Client: My target is a four-helix bundle protein from Thermaceae, possibly just one domain of it: MAEGRGQRAEGKKWQLAKTGFFALEDLEIYQLSVELAYEVYKLVKSFPDDEKYALTSQLKRASTSVTLNIAEGRGRGSDKDFAKFLFQARGSLLEVVAGFHLAERFGYIQRDHTQPIYATANDLASKLTAFIKTLGG

The starting design is a 70-residue minibinder: NDLEEEIEKYLERADVLSAELGFKVEELGEKYESGEASKAEVLAALNQLIERIEKARGEIADELEEFLDA

Modelled complex:
Amino acid sequence: MAEGRGQRAEGKKWQLAKTGFFALEDLEIYQLSVELAYEVYKLVKSFPDDEKYALTSQLKRASTSVTLNIAEGRGRGSDKDFAKFLFQARGSLLEVVAGFHLAERFGYIQRDHTQPIYATANDLASKLTAFIKTLGG
Amino acid sequence: NDLEEEIEKYLERADVLSAELGFKVEELGEKYESGEASKAEVLAALNQLIERIEKARGEIADELEEFLDA
Repeated sequence: MAEGRGQRAEGKKWQLAKTGFFALEDLEIYQLSVELAYEVYKLVKSFPDDEKYALTSQLKRASTSVTLNIAEGRGRGSDKDFAKFLFQARGSLLEVVAGFHLAERFGYIQRDHTQPIYATANDLASKLTAFIKTLGG
Repeated sequence: NDLEEEIEKYLERADVLSAELGFKVEELGEKYESGEASKAEVLAALNQLIERIEKARGEIADELEEFLDA
């Protein structure tokens, strides 16, 4: 009867500001990238201060690069330009995963806290791959 | 579908880079845990690896853009 701990804010989706610009806020890959960046920024707060210009900075940069590449590609107005930028966004996801793998090895964070990052990154990478392939036709 | 098949070749080239990143990061983690490499050495190696991977990926992305513009 004492349930309820597992439902806290998991799956809660951040409400994005409605700009209407290029319908960016309606793209699932964009929404996921913003959620990923938010989680990265939250998790790296637990890292030692001496990582501020090292691993912390690199993880923040990689996660925001995913979001910014999706936005830049959408703003170009052609599917071919979009594909190039989605290709770049996909690569930045792997940099996020790689950085957290090292953070775990350094003892800054445990796998049960990074697992949601990996799950979101895998989902987003699959969606980016599928999206890029559709832009060829 | 011919365009999709050609795009897949660019994605496969990027997947090779991703596999390299994953393999090298695993190696760095093992060296850190064994004491063979310091944290500072691991982080420096990671930065150099990412810089090289990003450059290679950018070249592939430029080729993809040129292919699609043709």

How does it sit?

Consultant: Both binder helices lie along the target. Binder L11, A14, I60 and L64 gather around target F87, while V25, V42 and L46 meet target L102. Acidic binder residues pair with the target's K84, R90, R105 and K133. All structures here are computed, as is every verdict on whether a mutation strengthens, weakens or preserves binding. Each round tests a mutation on the parent, the best design so far, which is replaced only by an improvement.

Client: What does V25L do?

Consultant: Predicted binding is much weaker. In the first helix, valine fits against target A98 and L102. Leucine keeps both and reaches H101, but contacts elsewhere slip, including binder R57's hydrogen bond to the backbone of target G91. The longer side chain probably disturbs a snug fit.

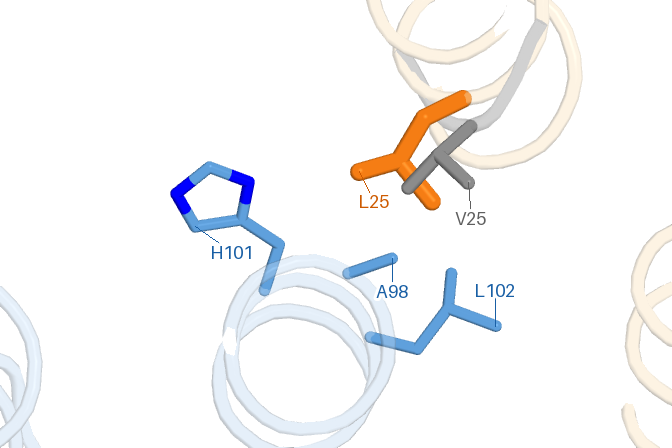
V25L beside target A98, H101 and L102, with the old side chain gray, the new one orange and target residues blue. Each close-up shows one of several predicted models, with close polar atoms joined by dashes; the text counts only contacts that most of the models share.

Client: And E4Q?

Consultant: The calculation is indifferent. The glutamate, near the binder's N-terminus, rests against target K133, while glutamine only grazes it. Neither that contact nor the negative charge seems essential.

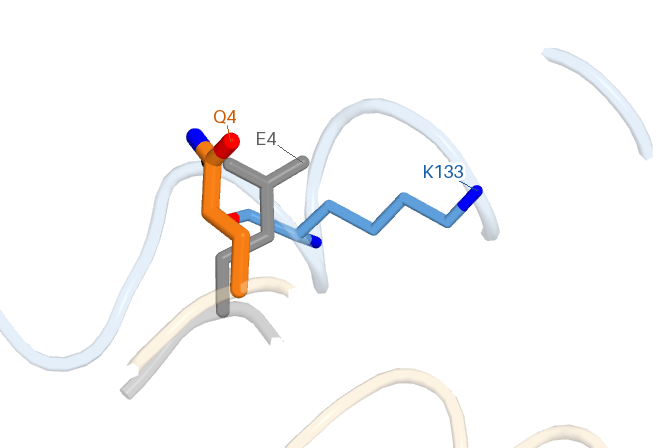
E4Q with target K133.

Client: How about E26K?

Consultant: Predicted binding holds steady. This first-helix position loses its salt bridge to target R105, and binder G29 loses its backbone hydrogen bond to the same arginine. Lysine hardly reaches R105, which may be why reversing the charge is tolerated.

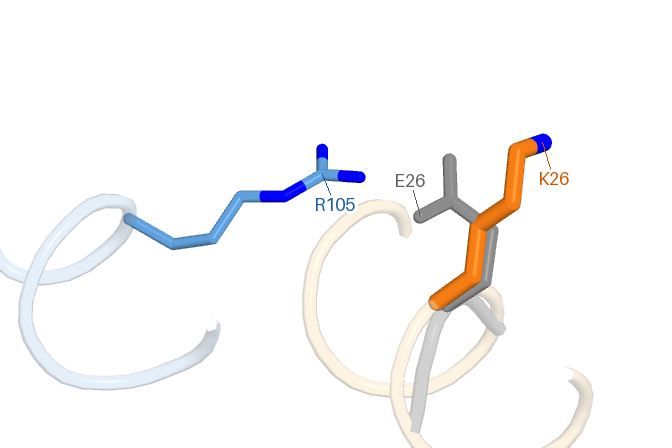
E26K with target R105.

Client: What happens with L11S?

Consultant: It is predicted to destabilize the complex severely. Leucine extends from the first helix among target F87, I132 and the long stems of R90 and K133. Small, polar serine retains only F87, probably leaving a hydrophobic pocket unfilled.

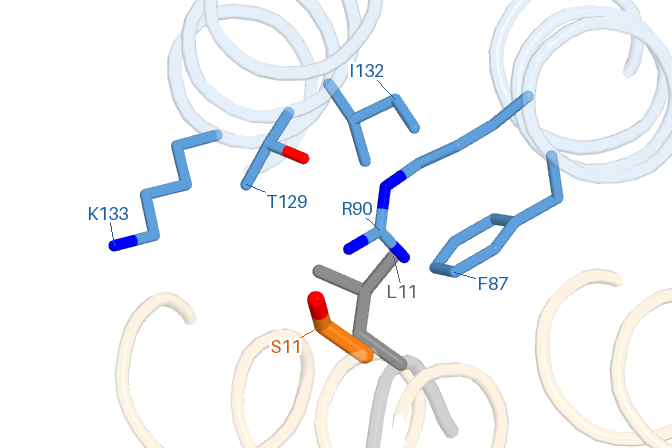
L11S among target F87, R90, I132 and K133.

Client: What about E33Q?

Consultant: It makes no appreciable difference to the prediction. Late in the first helix, glutamine still lies against target R105 but gives up the salt bridge, so that charge pair appears dispensable.

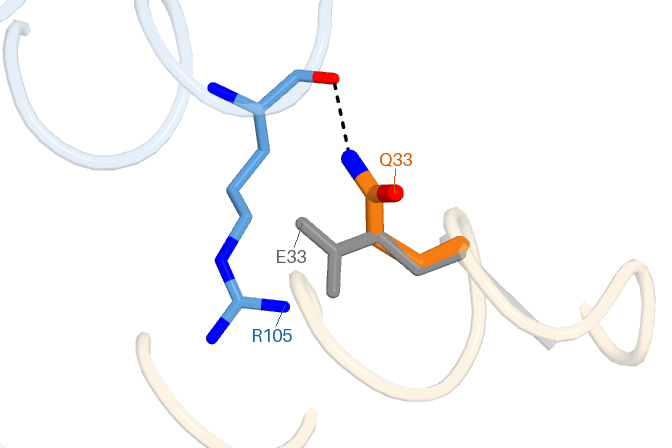
E33Q with target R105.

Client: And E26G?

Consultant: Predicted binding is essentially unchanged. As with lysine, target R105 loses its salt bridge to this position and its hydrogen bond to binder G29. Since even glycine serves, the side chain seems to contribute little.

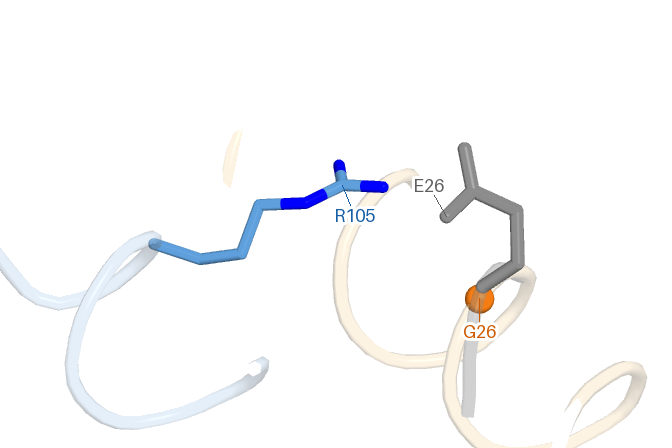
E26G with target R105.

Client: How does A61R fare?

Consultant: The calculation disfavors it. Alanine in the second helix sits against target F87 and Q88. Arginine also reaches target K84, but binder R57 loses its hydrogen bonds to target Q88 and G91. Crowding is a plausible cause.

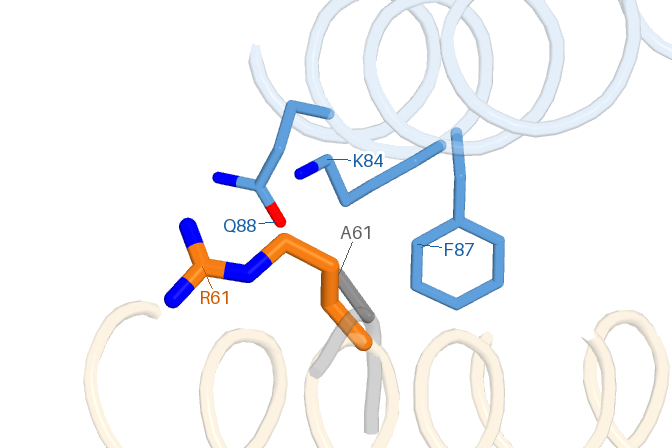
A61R with target K84, F87 and Q88.

Client: What comes of E54L?

Consultant: Predicted binding is weaker. This second-helix glutamate forms a salt bridge with target R61, although it also lies close to the like-charged target E95. Leucine abandons both and touches target G91. Losing the bridge apparently costs more than relieving the repulsion gains.

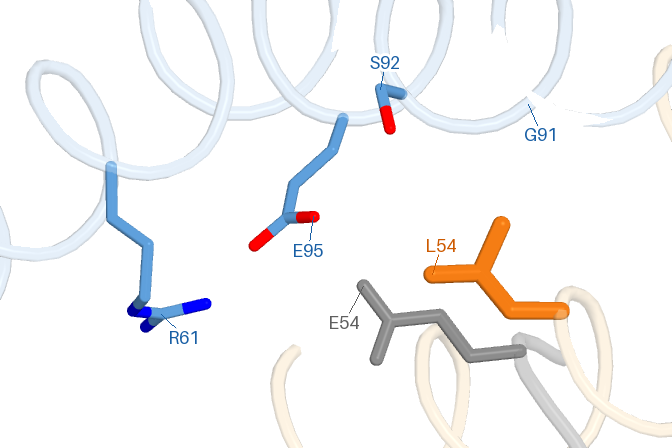
E54L with target R61, G91 and E95.

Client: And I50L?

Consultant: The calculation rates it level with the parent. Either side chain reaches from the second helix to target Q58 and E95, so the exact branching seems unimportant here.

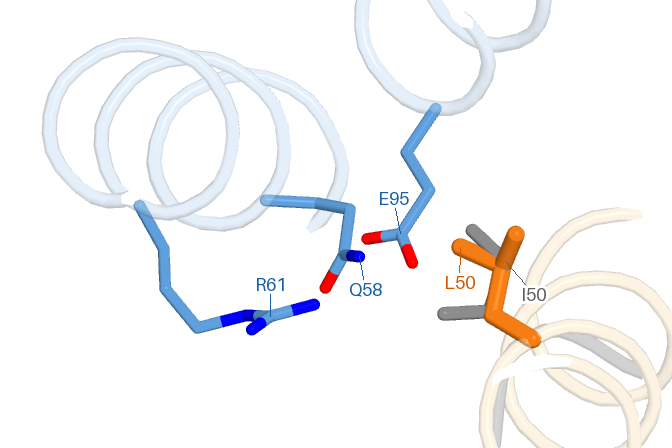
I50L with target Q58 and E95.

Client: What does L43N do?

Consultant: It is predicted to stabilize the complex. Leucine, early in the second helix, leans on target L55 and F106. Asparagine instead touches target A54 and hydrogen-bonds to E51. A short amide with a polar partner seems to suit this edge of the interface better. The L43N design becomes the parent.

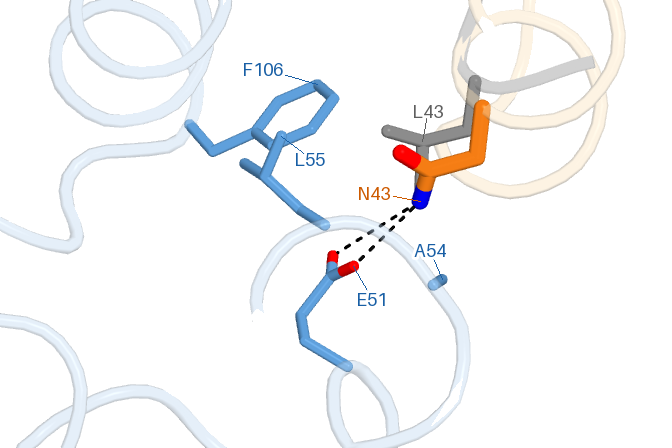
L43N with target E51, A54, L55 and F106.

Client: On that parent, what about E4R?

Consultant: Predicted binding weakens. Arginine lies against target K133 just as glutamate does. Since neutral glutamine is tolerated, the likely problem is placing a positive charge beside a lysine.

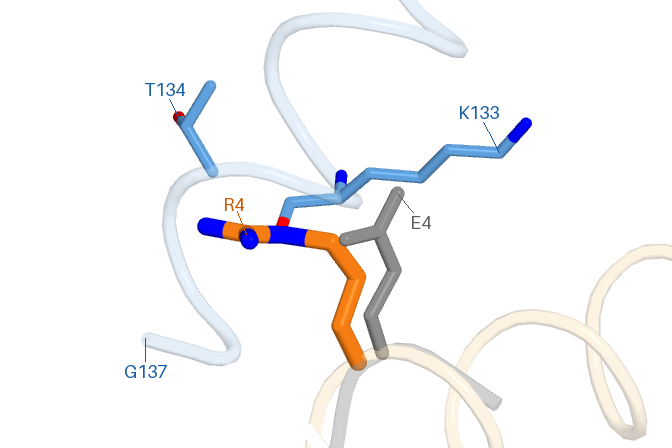
E4R with target K133, T134 and G137.

Client: How about K39M?

Consultant: It is disfavored by the calculation. Near the start of the second helix, lysine runs along target F106 and Y108 and hydrogen-bonds to Y108. Methionine preserves the nonpolar contact but loses that bond, suggesting that the amino tip matters.

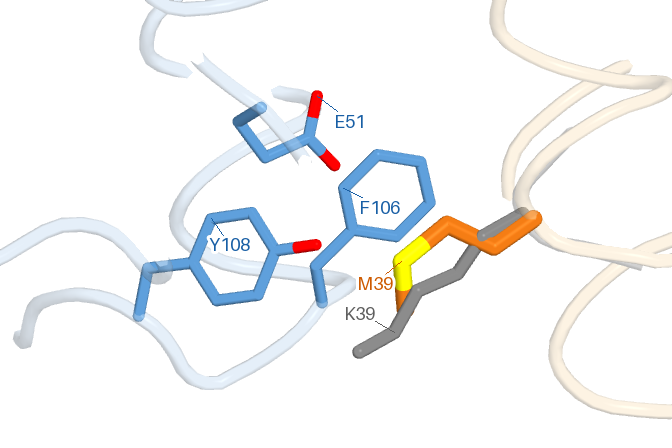
K39M with target E51, F106 and Y108.

Client: And E4K?

Consultant: This is predicted to destabilize the complex. Contact with target K133 persists, and binder N47 even gains a hydrogen bond to target Q58. As with arginine, repulsion from K133 is the probable explanation.

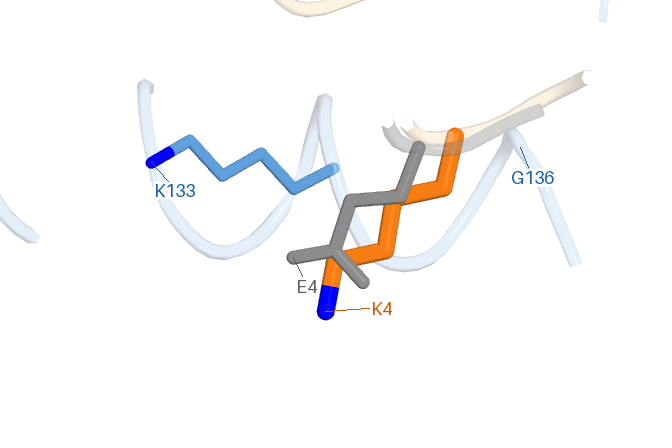
E4K with target K133 and G136.

Client: What happens with L68W?

Consultant: Predicted binding stays about the same. Near the binder's C-terminus, leucine touches target K80, and tryptophan spreads further, onto D79, A83 and L135. However, binder L64 leaves target F87 and binder A61 leaves target Q88, so gains and losses may cancel.

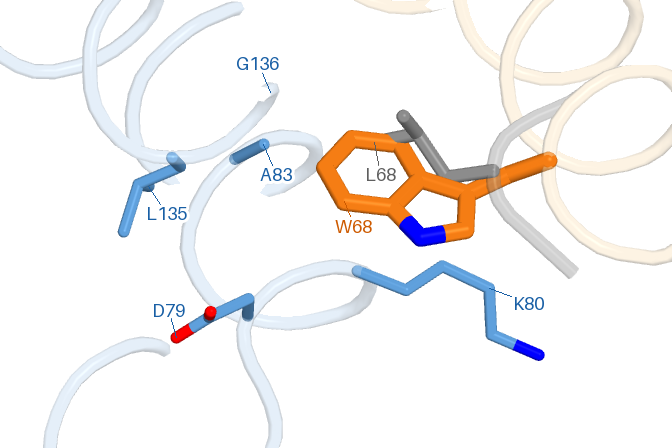
L68W with target D79, K80, A83 and L135.

Client: What about A61Y?

Consultant: The calculation strongly disfavors it. Like arginine, tyrosine adds target K84 to alanine's contacts with F87 and Q88. Meanwhile, binder D62 loses its salt bridge to K84, and binder R57 its hydrogen bond to target G91. Both replacements suggest there is little room here.

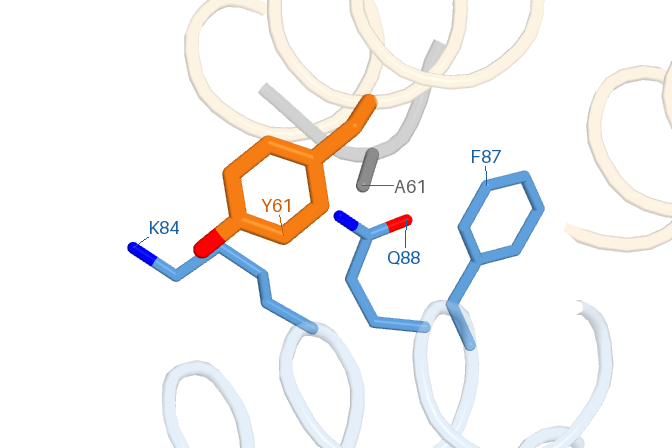
A61Y with target K84, F87 and Q88.

Client: And E30R?

Consultant: The prediction scarcely moves. Both residues only brush target R105 from the first helix, and the loss of binder G29's hydrogen bond to it again has no evident cost.

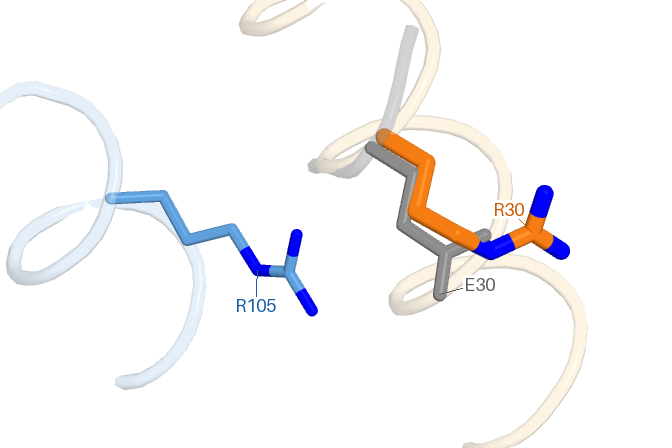
E30R with target R105.

Client: How does L46F fare?

Consultant: Predicted binding is stronger. Leucine in the second helix meets target L102, whereas phenylalanine also reaches L55, Q58, A98 and G99. Binder I50 loses touch with target Q58, but binder N47 gains a hydrogen bond to it. The ring seems to fill a hollow left by the small target residues A98 and G99. L46F joins L43N in the parent.

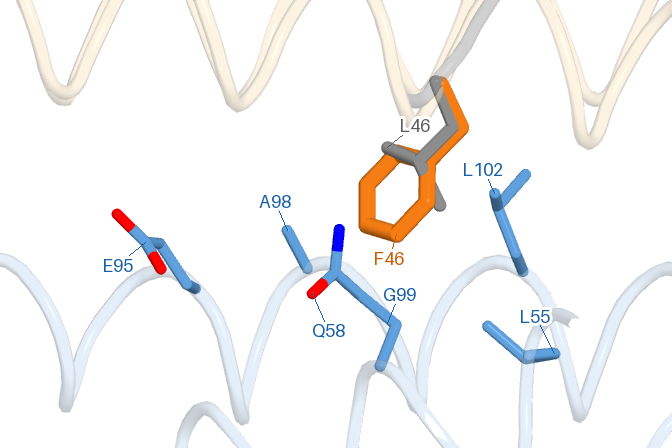
L46F among target L55, Q58, A98, G99 and L102.

Client: What does L68Q do to that design?

Consultant: It is neutral in the calculation. Glutamine gives up target K80 and finds no lasting partner, while contacts along the first helix shuffle. With tryptophan also tolerated, this position looks peripheral.

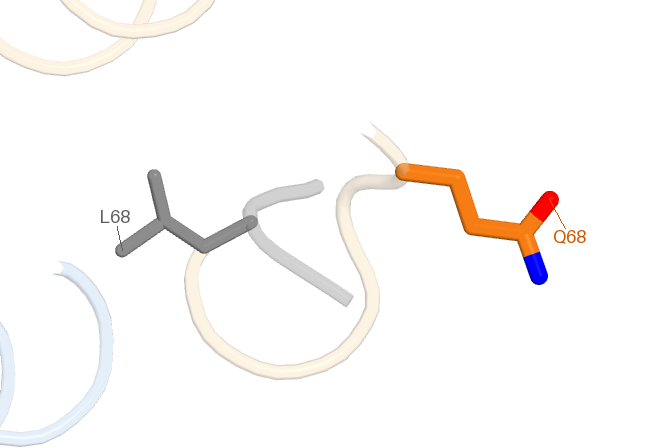
L68Q, with the old binder overlaid on the new pose and no target residue near enough to draw.

Client: And F46M?

Consultant: Predicted binding falls. Methionine keeps target Q58, A98 and L102 but misses L55 and G99. Binder N47's hydrogen bond to target Q58 and binder D69's salt bridge to target K80 also disappear. A slender, flexible chain probably fills the hollow less well than a ring, and F46 stays.

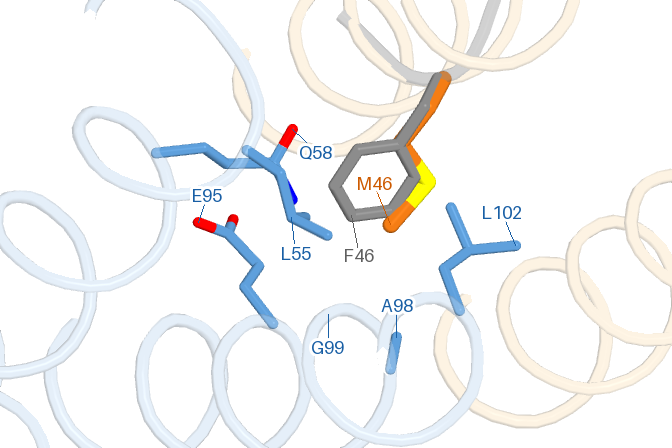
F46M among target L55, Q58, A98, G99 and L102.

Client: Which design comes out best overall?

Consultant: The one carrying L43N and L46F: NDLEEEIEKYLERADVLSAELGFKVEELGEKYESGEASKAEVNAAFNQLIERIEKARGEIADELEEFLDA

Its predicted binding is much stronger than the starting design's, and its interface is modelled with confidence.

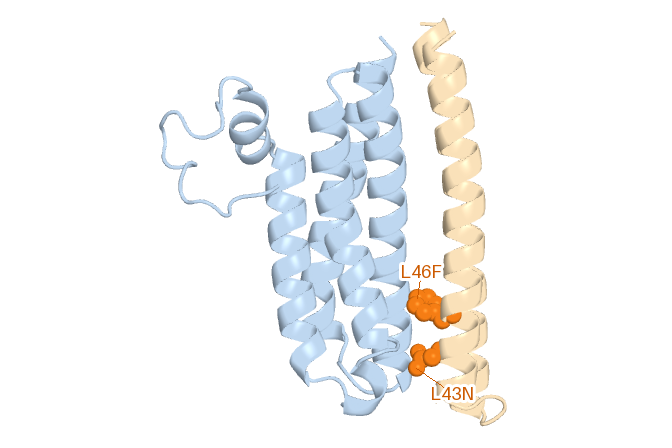
The final complex, with the target pale blue, the binder pale orange and side chains that differ from the start as orange spheres.

Client: So what does this target want from a binder?

Consultant: The predictions favor hydrophobic side chains sized to their sites: leucine at binder position 11, beside target F87 and I132, and phenylalanine at 46, between target L55 and L102. They favor keeping valine at 25 and alanine at 61, where the larger replacements add contacts yet weaken predicted binding.

Among polar interactions, they favor binder N43 with target E51, binder K39 with target Y108, and binder E54 with target R61. The individual salt bridges to target R105 appear optional, and binder positions 26, 30, 33, 50 and 68 accept the replacements tried. What the predictions argue against is a small polar residue at 11, extra bulk at 25 or 61, purely nonpolar side chains at 39 or 54, and a positive charge at 4, next to target K133.